The target is an ArpU family transcriptional regulator from Floricoccus: MIKLNEKEIAKSAKKLLKTYHDKKRRYIQMKPSPINSKLVTSAPRVKGKTNNELWESWIDYGVEIEEIERAVESIKIFEPIFYDMLKLRYIETKDDKGRCFYENEIGYSSSHYDRQMRKALIMFAESYHKGQIIKETMN

The starting design is a 67-residue minibinder: SKIIEELIKEYKGLRREFKKVIDILDSSDDEDEVEEYVEELLDIKRKIYKVKKEIKFEEIEEEEEEQ

Predicted complex (target, then binder):
Amino acid sequence: MIKLNEKEIAKSAKKLLKTYHDKKRRYIQMKPSPINSKLVTSAPRVKGKTNNELWESWIDYGVEIEEIERAVESIKIFEPIFYDMLKLRYIETKDDKGRCFYENEIGYSSSHYDRQMRKALIMFAESYHKGQIIKETMN
Amino acid sequence: SKIIEELIKEYKGLRREFKKVIDILDSSDDEDEVEEYVEELLDIKRKIYKVKKEIKFEEIEEEEEEQ
């Protein structure tokens, strides 16, 4: 039971972490414009969507990337190597560089890297939203 | 429970403030003012996330106590 849950927790954490760069790009690029501003003299009408929905979806990207960054940063004082592994793999590197790159940068063998990364992902899951991923996975 | 009811009340108040800030943003003619209210939107959204997490935590605690 516990080993299966650990694999699923790590998989869910990995899935979330892989969304970081897309969310960050969207937050940077998709800021809404004020719709009722005097600066917009011929503003088009937004059909089928409320302006509240546009602002909220954009703000959600901002908070979501912040929560990921906070959870990764929180690991640093407890497990600096887990922090380095997560930060390098998911925050600093935009494209997947392949396993050898990350293993060499950290200085681990492939099997040791895999074991330590699973632990790092579980610690991230413990930090993210007060362990929300873990609670949803455990039933 | 009384704890969950108070958290829901706080959540609803935060939702109202969030909408008020959006109305201000949409009527602003000043880019610096827009940036200030975007920070306010972020602040309110962080509080909303916190309250939602607290509600979920309290719901789980109540379910565990019922067993």

The site centres on a target helix that mixes hydrophobic residues (Trp55, Trp58, Ile59, Val63) with acidic ones (Glu56, Asp60, Glu66). Two binder helices lie against it, while the turn between them meets the target loop around Ile35 to Lys38. All structures and binding effects described here are computed, and none is measured.

What happens when the binder takes Leu41 to Phe and Phe57 to Leu together? Leu41 rests against target Ile59, while Phe57 only grazes target Lys135. The modelled interaction gets much weaker, and the variant cannot be placed reliably on the target. A larger ring may crowd Ile59, though either substitution could be responsible. The starting design remains the current lead.

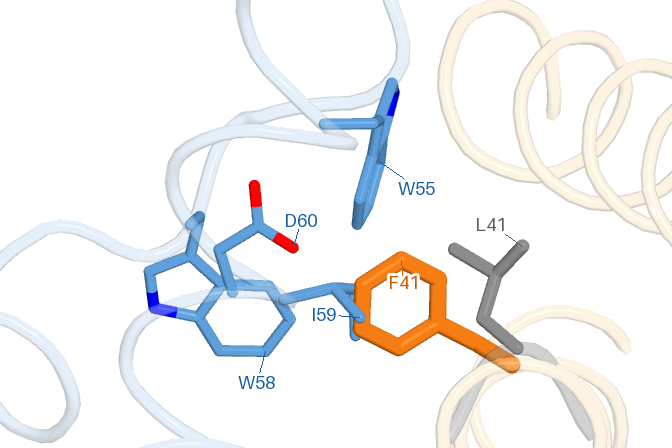
Leu41 to Phe, overlaid on the earlier pose near target Trp55, Trp58 and Ile59, with the old side chain gray, the new one orange and target residues blue. Only one of the repeated predictions is pictured each time, with dashes for its possible hydrogen bonds; the discussion ignores those that don't recur across predictions.

What does reversing a binder charge, Lys45 to Glu, do? Lys45 forms salt bridges with target Glu56 and Asp60 and lies across Ile59 and Val63. The predicted effect is strongly negative, with no dependable bound arrangement. A carboxylate between those target acids probably turns attraction into repulsion.

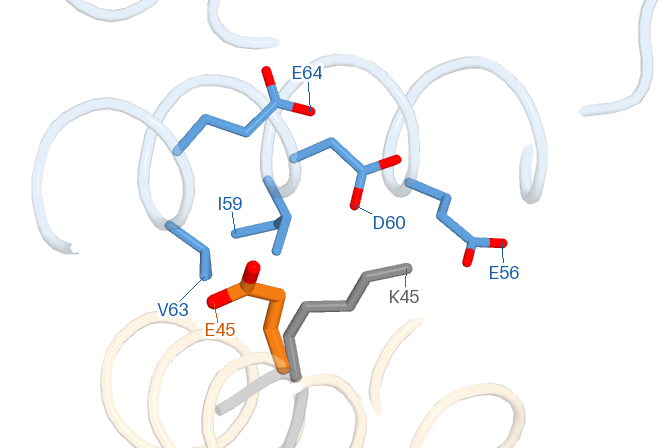
Lys45 to Glu, overlaid on the earlier pose near target Glu56, Ile59, Asp60 and Val63.

How does the binder's loop respond to Asp29 to Gln? Asp29 hydrogen-bonds to target Ser37 and the backbone of Lys38. Predicted binding is about the same, and the substitution is not kept. Gln29 still bonds to Ser37 and reaches the backbone of target Asn36, so one set of polar contacts seems to stand in for another.

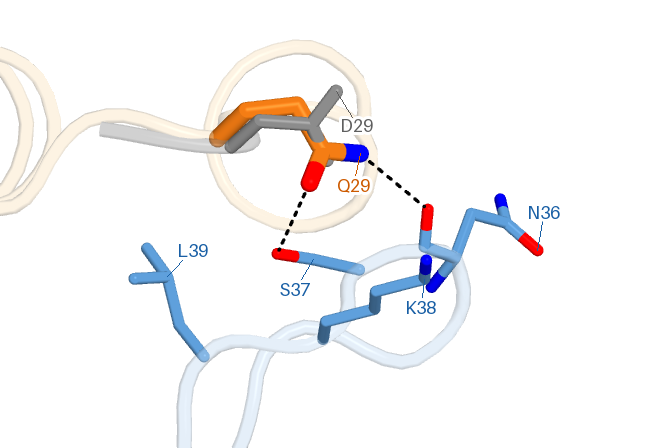
Asp29 to Gln beside target Asn36, Ser37, Lys38 and Leu39.

What about Phe18 to Arg, in the binder's first helix? The ring lies against target Glu56 and Ile59. This variant is a far poorer predicted binder, and its position on the target is uncertain. Although arginine could in principle pair with Glu56, it is probably a poor replacement for the nonpolar cover over Ile59.

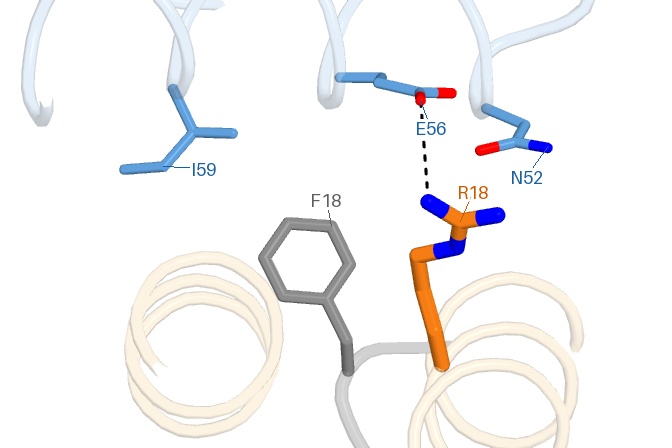
Phe18 to Arg near target Asn52, Glu56 and Ile59.

How do Arg46 to Glu and Tyr49 to Glu fare in the binder's second helix? Arg46 pairs with target Glu66, and Tyr49 hydrogen-bonds to target Asp60 while touching Val63. Together they are expected to hurt badly, and no trustworthy complex emerges. Both put negative charge opposite an acidic surface, which makes repulsion a likely cause, although their shares cannot be separated.

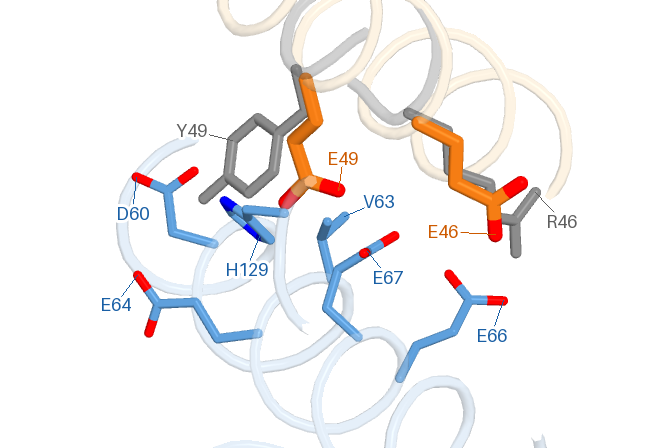
Arg46 to Glu and Tyr49 to Glu, overlaid on the earlier pose near target Asp60, Val63, Glu64 and Glu66.

What follows from Asp26 to Ile, at the end of the binder's first helix? Asp26 hydrogen-bonds to target Asn51, Trp55 and the Ile35 backbone, and its own backbone bonds to those of Asn36 and Ser37. The substitution is predicted to impair binding severely. Ile26 touches Asn51 and Trp55 without those bonds, and binder Ser28 and Asp29 also lose hydrogen bonds to the target loop. A polar side chain here appears to organise the surrounding network.

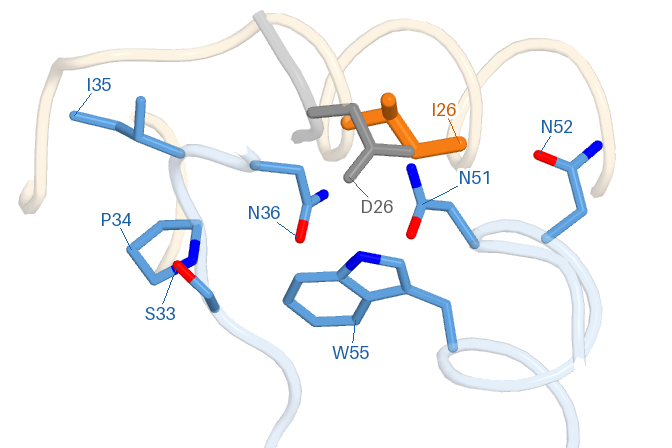
Asp26 to Ile among target Ile35, Asn36, Asn51 and Trp55.

Does pairing Ile22 to Thr with Glu35 to Gln change anything? Binder Ile22 sits against target Asn52 and Trp55, and binder Glu35 makes a salt bridge with target Lys31. The modelled interaction gets weaker. Thr22 keeps both neighbours and adds a hydrogen bond to Asn52, but Gln35 hardly reaches Lys31. The lost charge pair, the thinner hydrophobic cover on Trp55, or both may account for the cost.

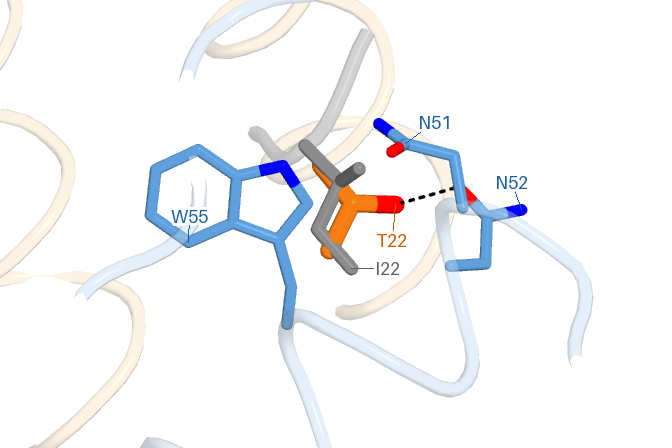
Ile22 to Thr beside target Asn51, Asn52 and Trp55.

What comes of Leu42 to Phe, midway along the binder's second helix? Leu42 contacts target Ile59 and Gly62. The predicted effect is positive, and this variant becomes the current lead. Phe42 keeps those contacts and extends to target Tyr27, Trp58 and Val63, while binder Leu25 and Val34 now meet target Pro34. Because Gly62 has no side chain, it probably leaves a hollow that the ring fills more completely.

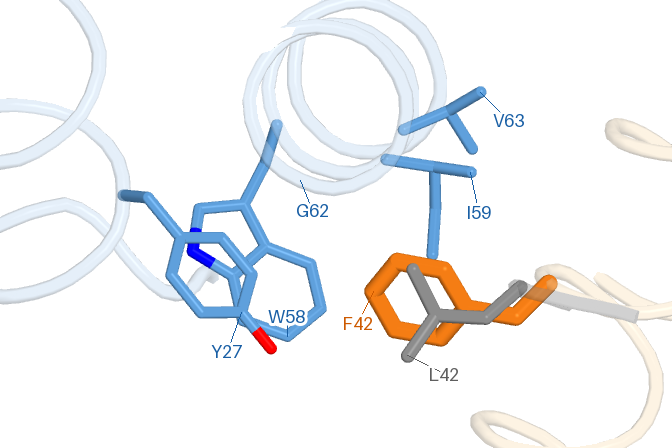
Leu42 to Phe among target Tyr27, Trp58, Ile59, Gly62 and Val63.

With Phe42 in place, how does Phe18 to Leu compare? The binder's Phe18 still covers target Glu56 and Ile59. The result is a much poorer predicted binder. Leu18 touches only Glu56, and contacts elsewhere fall away, including that of binder Phe42 with target Trp58. Taken with the arginine trial, this suggests that the position needs the ring's size and shape as well as nonpolar character.

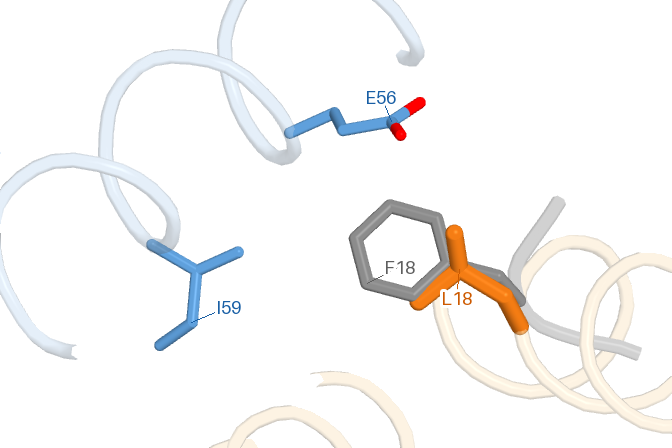
Phe18 to Leu beside target Glu56 and Ile59.

What is the effect of Asp30 to Glu in the binder's loop? Asp30 has no lasting contact with the target. The modelled interaction is essentially unchanged, so the current lead stays. Glu30 merely brushes target Leu39, presumably too lightly to matter.

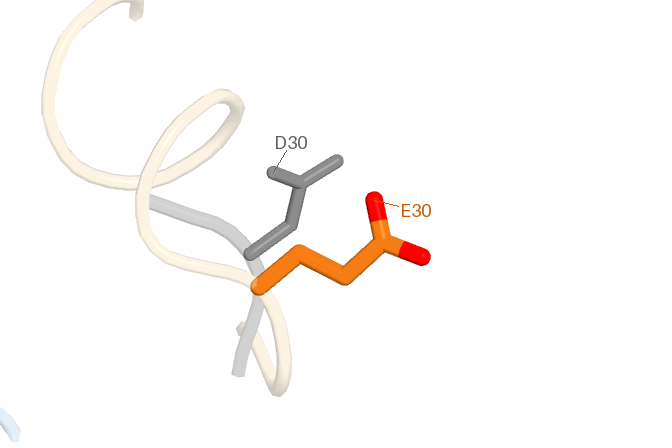
Asp30 to Glu, with no target residue close enough to be drawn.

How do Lys53 to Glu and Lys56 to Phe play out farther along the binder's second helix? Lys53 touches target His129, and Lys56 forms a salt bridge with target Glu136. The pair is predicted to improve binding, and both join Phe42 in the current lead. Glu53 contacts target His129 and Lys130 and hydrogen-bonds to the Lys130 backbone. Phe56 lies across target Gln132, Lys135 and Glu136, and binder Phe57 gains contact with Lys130 and Gln132. This broader patch seems to outweigh the lost salt bridge, though neither substitution can be credited alone.

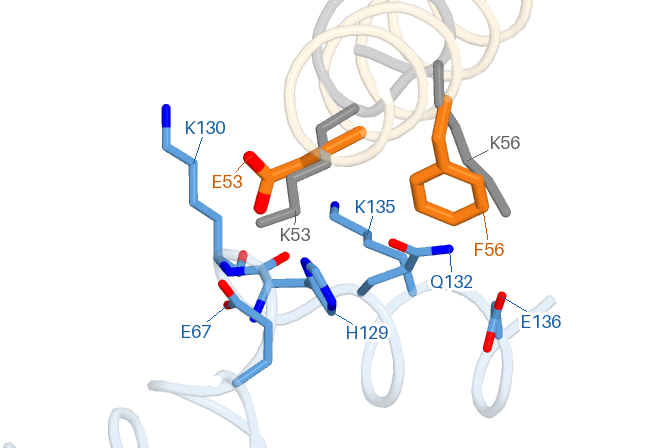
Lys53 to Glu and Lys56 to Phe near target His129, Lys130, Gln132, Lys135 and Glu136.

What if the binder's loop receives a ring, through Asp30 to Phe? In the current lead, Asp30 just skims target Leu39. Predicted binding holds level, and aspartate stays. Phe30 makes the same faint contact, which suggests that this position lies at the fringe of the interface.

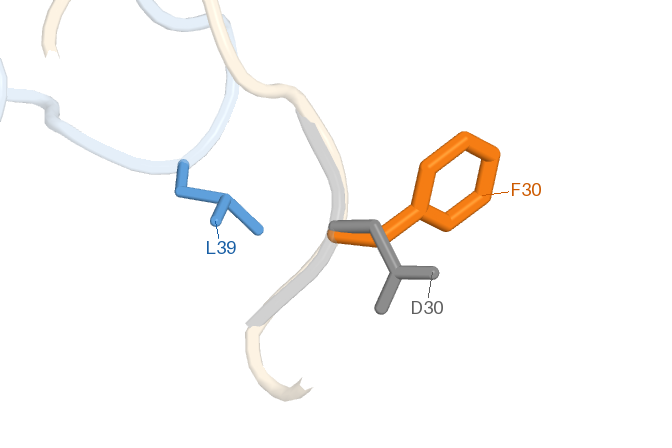
Asp30 to Phe near target Leu39.

Where do Tyr49 to Gln and Phe56 to Leu take the binder? Tyr49 hydrogen-bonds to target Asp60 and Glu64 and leans on Val63, while Phe56 spans target Gln132, Lys135 and Glu136. The combination is expected to hurt. Gln49 touches only target His129, Leu56 retains only Lys135, and binder Phe57 loses its contacts with target Lys130 and Gln132. The smaller side chains probably cover too little surface, but the trial does not show which matters more.

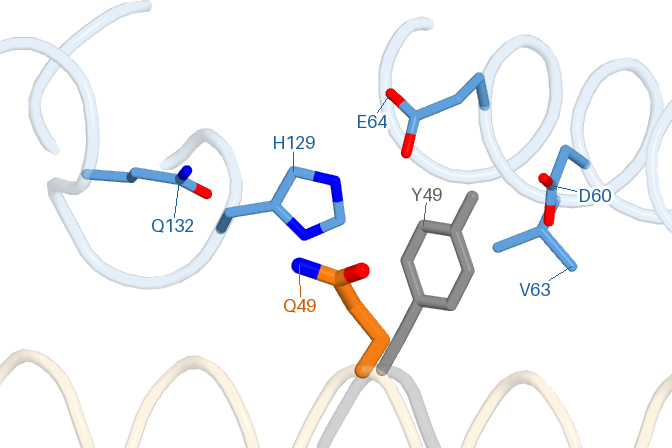
Tyr49 to Gln near target Asp60, Val63, Glu64 and His129.

What does Leu25 to Val do in the binder's first helix? Leu25 touches target Pro34 and Trp55. The predicted effect is neutral, and leucine is retained. Val25 keeps only Trp55, and backbone hydrogen bonds to target Asn36 and Ser37 disappear. New bonds, from binder Asp23 to target Asn52 and from binder Asp26 to the backbone of target Ile35, may compensate.

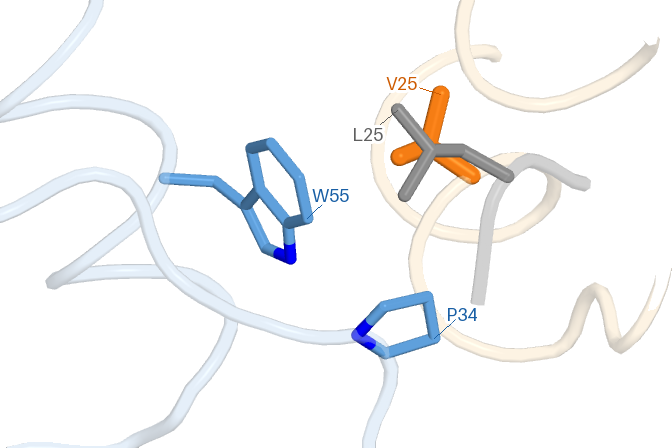
Leu25 to Val beside target Pro34 and Trp55.

How does the binder fare with Phe42 to Met and Lys45 to Leu? Phe42 contacts target Tyr27, Trp58, Ile59, Gly62 and Val63, and Lys45 pairs with target Glu56 and Asp60. The modelled interaction becomes far weaker. Met42 no longer reaches Tyr27 or Trp58, and Leu45 stays against Ile59, Asp60 and Val63 but cannot form salt bridges. Both losses plausibly contribute, and the earlier charge reversal also points to a need for positive charge at binder position 45.

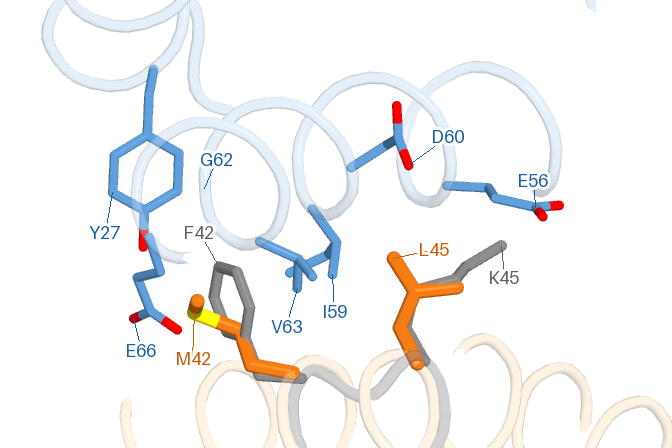
Phe42 to Met and Lys45 to Leu near target Tyr27, Glu56, Ile59 and Asp60.

And Asp26 to Asn together with Asp30 to Glu? Binder Asp26 bonds to the target loop, Asn51 and Trp55, whereas binder Asp30 scarcely meets target Leu39. No real change in binding is predicted, and neither substitution is adopted. Asn26 preserves the bonds to target Ile35, Asn36 and Asn51 but loses those to Ser37 and Trp55, while binder Glu53 gains a salt bridge with target Lys130. Set beside the isoleucine trial, this implies that hydrogen bonding matters more than charge at position 26.

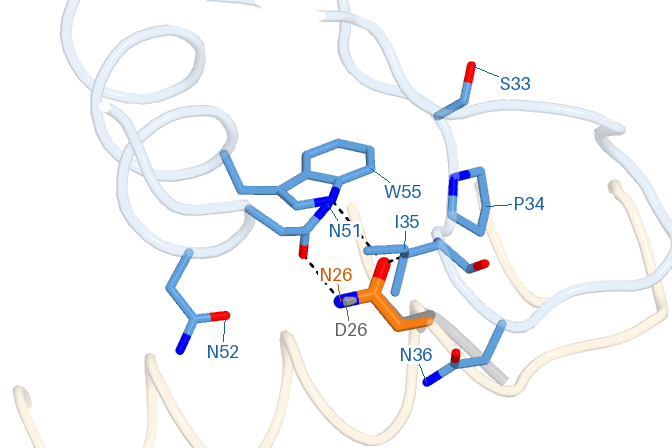
Asp26 to Asn among target Ile35, Asn36, Asn51 and Trp55.

What happens when Leu25 to Val comes with Ile60 to Val? Binder Leu25 meets target Pro34 and Trp55, and binder Ile60 rests on target Lys135. Expected binding stays about where it is, and the current lead stands. Val25 again keeps only Trp55, with the same exchange of nearby hydrogen bonds, and Val60 makes no persistent contact. The contact between Ile60 and Lys135 therefore seems to contribute little.

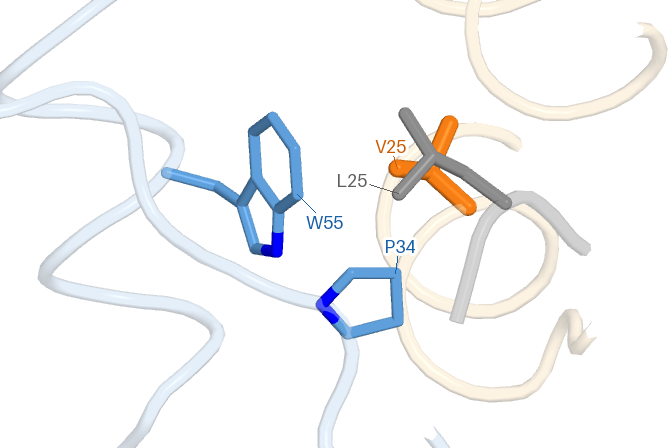
Leu25 to Val, in the paired variant, near target Pro34 and Trp55.

The best design overall carries Leu42 to Phe, Lys53 to Glu and Lys56 to Phe. It has a confidently modelled interface and is a far better predicted binder than the start: SKIIEELIKEYKGLRREFKKVIDILDSSDDEDEVEEYVEELFDIKRKIYKVKEEIFFEEIEEEEEEQ

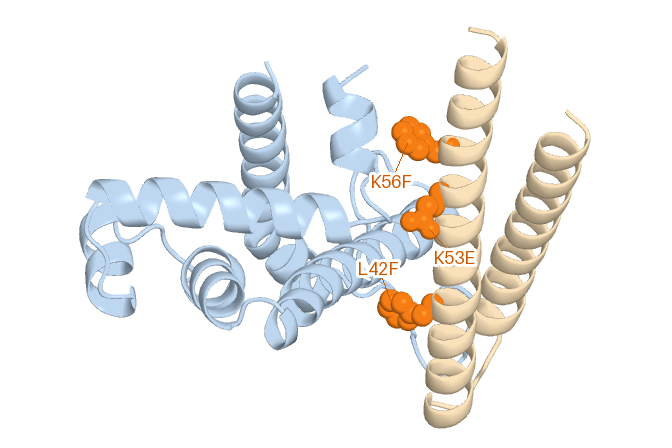
The final complex, with the target pale blue, the binder pale orange and the side chains that differ from the start as orange spheres.

What, then, does this target want from a binder? The predictions favour aromatic rings against its central helix, with binder Phe18 over target Ile59 and binder Phe42 over target Gly62. The acids on that helix are best matched by binder Lys45 and, judging from paired substitutions, Arg46 and Tyr49. Binder position 26 calls for a small hydrogen-bonding side chain such as Asp or Asn. Binder Glu53 and Phe56 together suit the target stretch from His129 to Glu136, and binder Ile22 and Glu35 are also worth keeping as a pair.

Binder positions 25, 29, 30 and 60 tolerate the substitutions tried, without predicted gain. The predictions argue against placing acids opposite the target's acidic helix, putting a hydrophobic side chain into the polar network at position 26, or trading the interface rings for smaller or charged residues.